# Side-chain swaps in an antibody against a DUF433 protein

The target is a DUF433 domain-containing protein from a Poribacteria bacterium.

Target sequence: MKKSMNKVNKMPKRTYKRVNLGKYIVADPYICHGKPTFKGTRKMVHCLIEAFESGFSIDELVDEAELPRAAIVEAIELAAKAVKKYYSVPYPKPKPIEEVIKEEAASSGGVTAGDKG

Starting antibody Fv, numbered sequentially along each chain: VH: EVQLQESGPSLVKPSQTLSLTCSVTGDSVTSRFWSWIRKFPGNKLEYMGYITNSGSTYYHPSLKSRISITRDTSKNQYYLQLNSVTTEDTATYYCASSRGGVWGAGTTVTVSS VL: DIVLTQSPATLSVTPGDSVSLSCRASQSVRDFLHWYQQKSHESPRLLIKYVYTRLSGIPSRFSGSGSGTDFTLSINSVETEDFGMYFCQQRFKKPSTFGGGTKLEIK

All structures and binding outcomes here are computed, not measured.

## 1. Light 94

Swapping light lysine 94 to arginine, in CDR-L3, is predicted to diminish binding. Both residues form a salt bridge with target Glu60 and a hydrogen bond to the Gly55 backbone, but only lysine packs against Phe56 here. Losing that contact may be the cost. The starting design remains the reference.

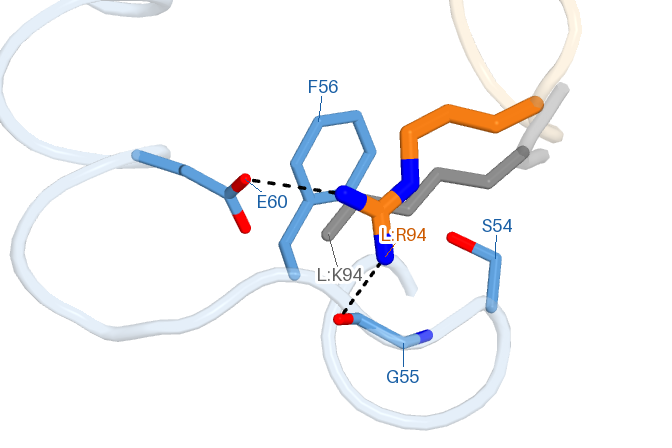
Light lysine 94 (gray) to arginine (orange), with target Gly55, Phe56 and Glu60 in blue. Throughout, dashed lines are the polar contacts of just the one model drawn; the text goes by what most predictions agree on, which may be fewer bonds.

## 2. Heavy 50 and light 92

Heavy tyrosine 50 to lysine and light phenylalanine 92 to leucine leave predicted binding about level. In CDR-H2, heavy Lys50 replaces a hydrogen bond to target Glu60 with a salt bridge. Light Leu92 rests on target Ala51 instead of Glu50. These trades may balance out, and neither swap is kept.

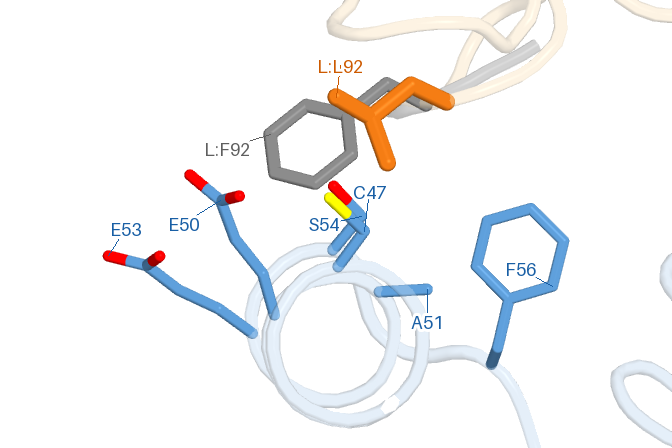
Light phenylalanine 92 to leucine, near target Glu50, Ala51 and Ser54.

## 3. Heavy 101 and light 50

Together, heavy glycine 101 to glutamate and light tyrosine 50 to glutamine are predicted to boost binding. In CDR-L2, light Gln50 hydrogen-bonds to target Lys43 and keeps the bond to the Glu64 backbone, but loses tyrosine's packing. Heavy Glu101, in CDR-H3, brings a like charge near target Glu66, which is normally unfavorable. The contacts do not readily explain the gain. Both swaps enter the reference.

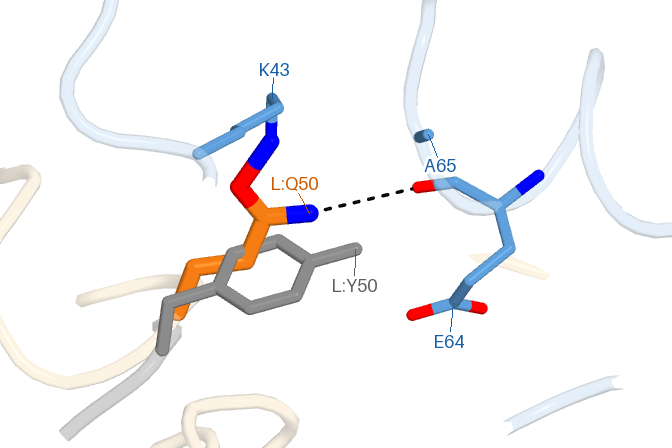
Light tyrosine 50 to glutamine, near target Lys43, Glu64 and Ala65.

## 4. Heavy 53 and light 30

A boost in binding is predicted for heavy asparagine 53 to tyrosine with light arginine 30 to histidine. Light His30, in CDR-L1, still packs on target Cys47 and meets Glu50 with a hydrogen bond instead of a salt bridge. Heavy Tyr53 only grazes target Asp63, while light Lys94 gains hydrogen bonds to target Ser54 and Gly55. Neither swap can be credited alone, and both carry forward.

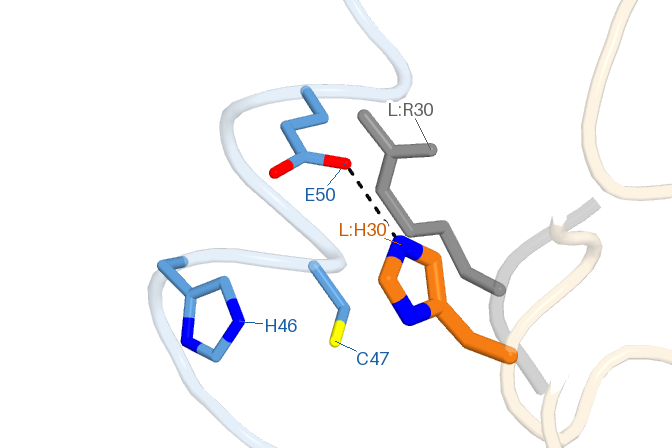
Light arginine 30 to histidine, beside target His46, Cys47 and Glu50.

## 5. Heavy 50 and light 92

Pairing heavy tyrosine 50 to phenylalanine with light phenylalanine 92 to tyrosine is predicted to diminish binding. Without its hydroxyl, heavy Phe50 touches target Glu60 but cannot hydrogen-bond to it. Light Tyr92 gains a backbone bond to target Ser54 but stops packing on Glu50. Either swap could be responsible, and the reference stands.

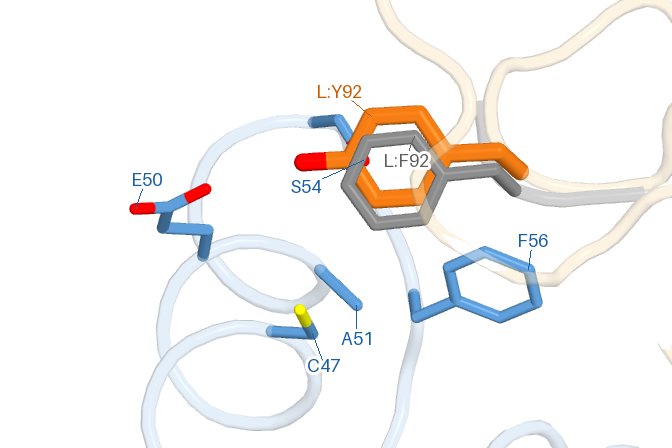
Light phenylalanine 92 to tyrosine, near target Glu50, Ala51 and Ser54.

## 6. Heavy 98

Heavy serine 98 to tyrosine, in CDR-H3, is predicted to diminish binding. Serine hydrogen-bonds to Asp63 on the target's acidic helix, whereas the bulky ring lies against Glu64. A short polar side chain seems to suit this spot better, so serine stays.

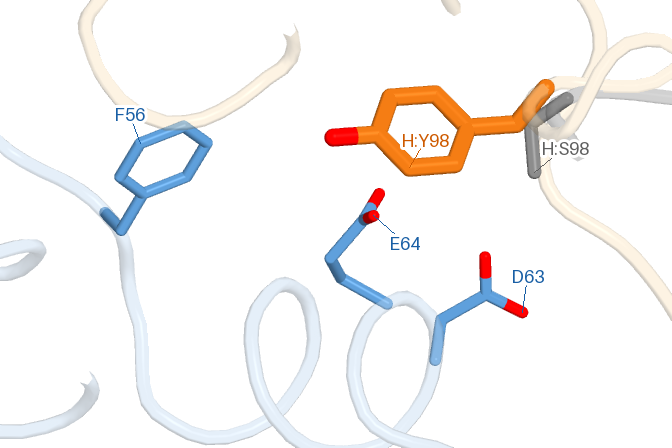
Heavy serine 98 to tyrosine, beside target Asp63 and Glu64.

## 7. Light 94

With light lysine 94 to serine, binding is predicted to diminish sharply. Lysine contacts target Ser54, Gly55 and Phe56 and pairs with Glu60, while serine makes no lasting contact. It is probably too short to span the site, and it carries no charge. The swap is dropped.

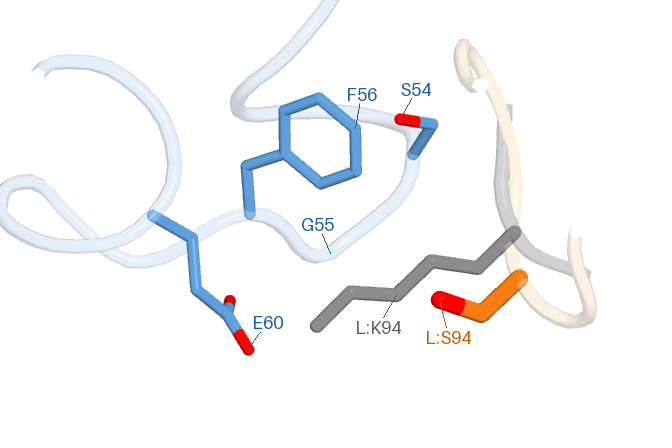
Light lysine 94 to serine, with target Ser54, Gly55, Phe56 and Glu60.

## 8. Heavy 50 and light 49

Heavy tyrosine 50 to alanine plus light lysine 49 to histidine is predicted to diminish binding greatly. Heavy Ala50 loses hold of target Glu60 entirely. In the framework, light His49 offers target Glu66 a hydrogen bond where lysine made a salt bridge. Both losses plausibly matter, and the reference is unchanged.

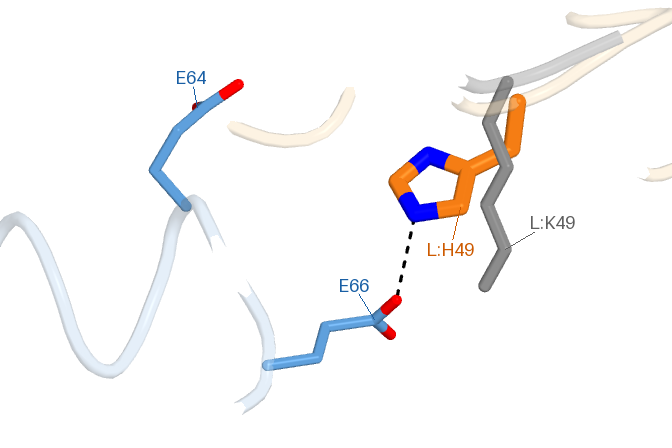
Light lysine 49 to histidine, near target Glu64 and Glu66.

## 9. Heavy 33 and 98

Binding is predicted to diminish with heavy phenylalanine 33 to tryptophan and heavy serine 98 to threonine. In CDR-H1, heavy Trp33 covers the same target residues as before: Asp59, Glu60 and Asp63. Heavy Thr98 merely brushes Asp63, perhaps because its branch misplaces the hydroxyl. The missing hydrogen bond echoes step 6, though tryptophan may share the blame. Both swaps are set aside.

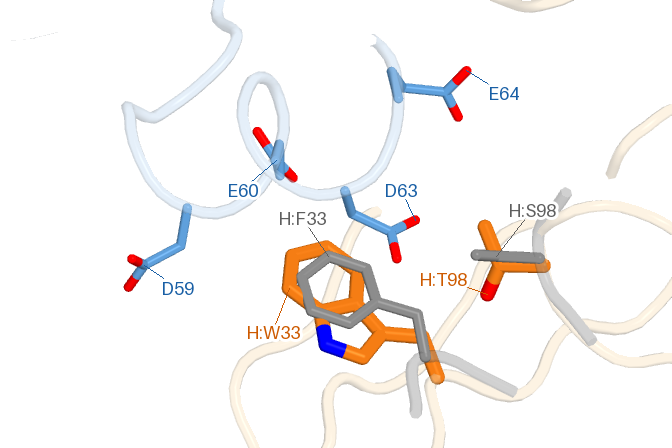
Heavy phenylalanine 33 to tryptophan and heavy serine 98 to threonine, with target Asp59, Glu60 and Asp63.

## 10. Light 94

Changing light lysine 94 to methionine is predicted to diminish binding. Methionine still reaches target Phe56, but the Glu60 salt bridge and the hydrogen bonds to Ser54 and Gly55 disappear. Length without charge appears insufficient, and lysine remains.

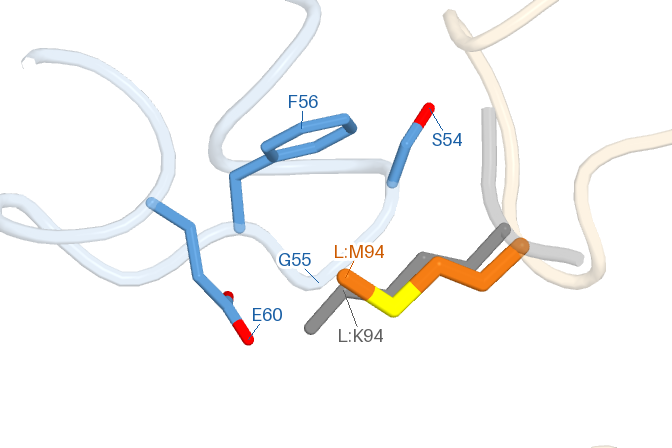
Light lysine 94 to methionine, with target Phe56 and Glu60.

## 11. Light 92 and 94

Light phenylalanine 92 to isoleucine and light lysine 94 to arginine are jointly predicted to boost binding. Light Ile92 keeps only the contact with target Ala51. Light Arg94 retains all of lysine's contacts, including the Phe56 packing it lacked in step 1, and also leans on Ser54. Light Phe32 gains packing on target Lys43, Leu48 and Ala65.

The smaller neighbor may let arginine settle, although the swaps kept since step 1 could also matter. The pair becomes part of the reference.

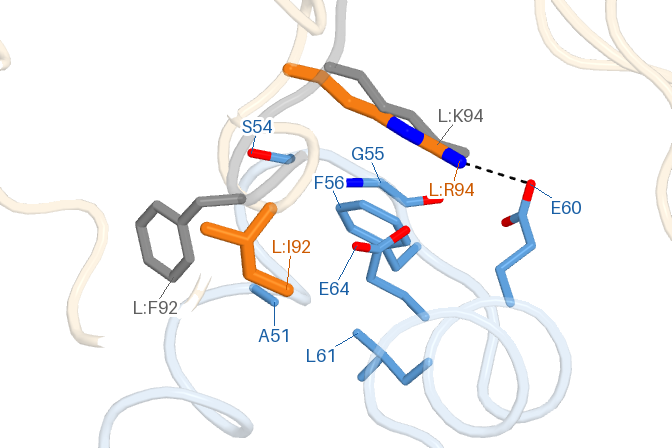
Light phenylalanine 92 to isoleucine and light lysine 94 to arginine, with target Ala51, Ser54, Phe56 and Glu60.

## 12. Heavy 53 and 99

The combination of heavy tyrosine 53 to glutamate and heavy arginine 99 to glutamine is predicted to diminish binding. Neither residue at heavy 53 holds a steady contact. Heavy Gln99 hydrogen-bonds to target Asp63 but gives up arginine's salt bridges to Asp63 and Glu66. Both swaps make the antibody more negative near an acidic surface, a likely cause. Neither is retained.

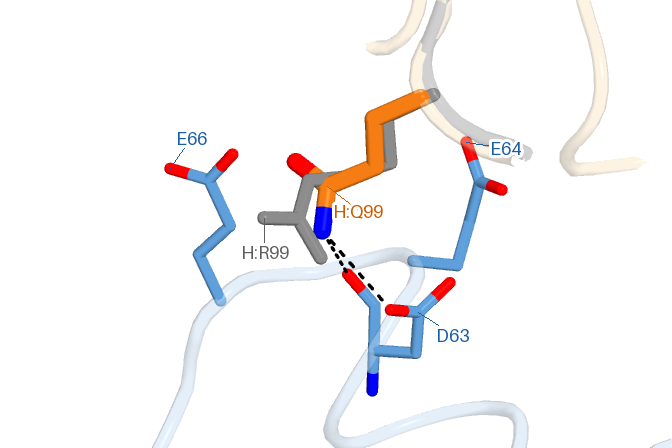
Heavy arginine 99 to glutamine, facing target Asp63, Glu64 and Glu66.

## 13. Light 50

Light glutamine 50 to tyrosine, which restores the starting residue, is predicted to boost binding. Glutamine's hydrogen bond to target Lys43 goes, but the ring packs on Lys43, Ala65 and Glu66, bonds to Glu66 and keeps the Glu64 backbone bond. This broader contact probably explains the gain, and suggests that glutamine was not what helped in step 3. Tyrosine joins the reference.

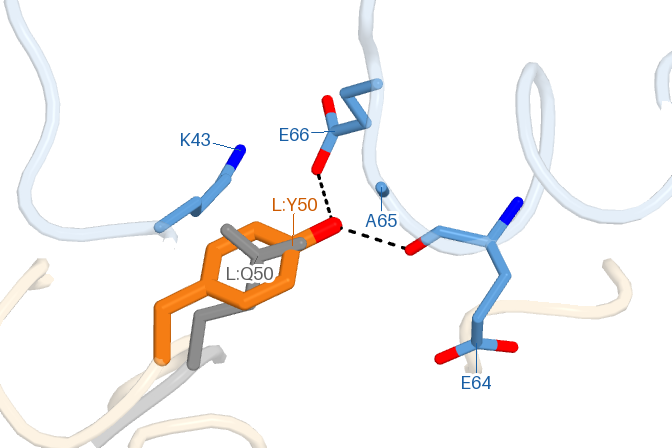
Light glutamine 50 to tyrosine, among target Lys43, Glu64, Ala65 and Glu66.

## 14. Light 31

Predicted binding is essentially unchanged by light aspartate 31 to tyrosine. This CDR-L1 position exchanges a salt bridge with target Arg42 for packing on Cys32, Arg42 and Met44. The two arrangements seem comparable, and the reference keeps aspartate.

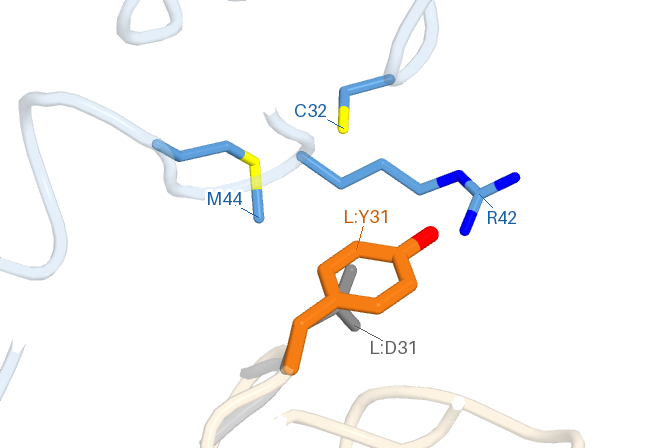
Light aspartate 31 to tyrosine, near target Cys32, Arg42 and Met44.

## 15. Light 91 and 92

Light arginine 91 to phenylalanine with light isoleucine 92 to serine is predicted to diminish binding severely. The complex cannot be modelled with confidence, so the new contacts are unknown. Phenylalanine cannot reproduce arginine's salt bridge to target Glu64, and serine offers little surface for packing on Ala51. Either loss may contribute, and both swaps are discarded.

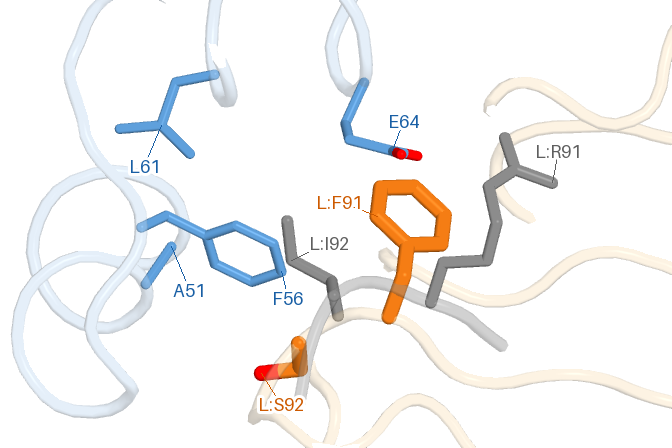
Light arginine 91 to phenylalanine and light isoleucine 92 to serine, with target Ala51 and Glu64.

## What the predictions favor

The best design is the reference from step 13, with a confidently modelled interface and much stronger predicted binding than the start. It carries heavy Tyr53 and Glu101 and light His30, Ile92 and Arg94.

Final sequence: VH: EVQLQESGPSLVKPSQTLSLTCSVTGDSVTSRFWSWIRKFPGNKLEYMGYITYSGSTYYHPSLKSRISITRDTSKNQYYLQLNSVTTEDTATYYCASSRGEVWGAGTTVTVSS VL: DIVLTQSPATLSVTPGDSVSLSCRASQSVHDFLHWYQQKSHESPRLLIKYVYTRLSGIPSRFSGSGSGTDFTLSINSVETEDFGMYFCQQRIKRPSTFGGGTKLEIK

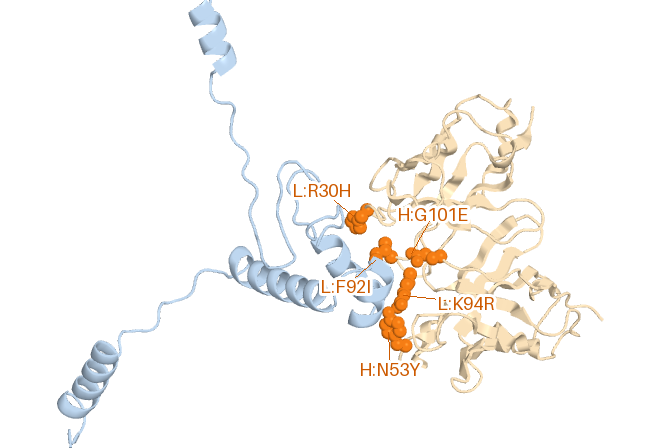
The final complex, with the target in pale blue, the antibody in pale orange and side chains that differ from the start as orange spheres.

The predictions favor long, positive side chains facing the target's acidic stretch: light 94 at Glu60, light 91 at Glu64, heavy 99 at Asp63 and Glu66, and light 49 at Glu66. Only light 94 is tested alone, and it does best when it also packs on target Phe56.

Around these charges, the models prefer a small hydrogen-bond donor at heavy 98 for target Asp63, a donor at heavy 50 for Glu60, and tyrosine at light 50 across Lys43, Ala65 and Glu66. Phenylalanines at heavy 33 and light 32 supply packing. Isoleucine at light 92 works alongside light Arg94, while light 31 accepts aspartate or tyrosine.

The predictions argue against removing the positive charges, shortening light 94, enlarging heavy 98, or stripping heavy 50 of its polar group.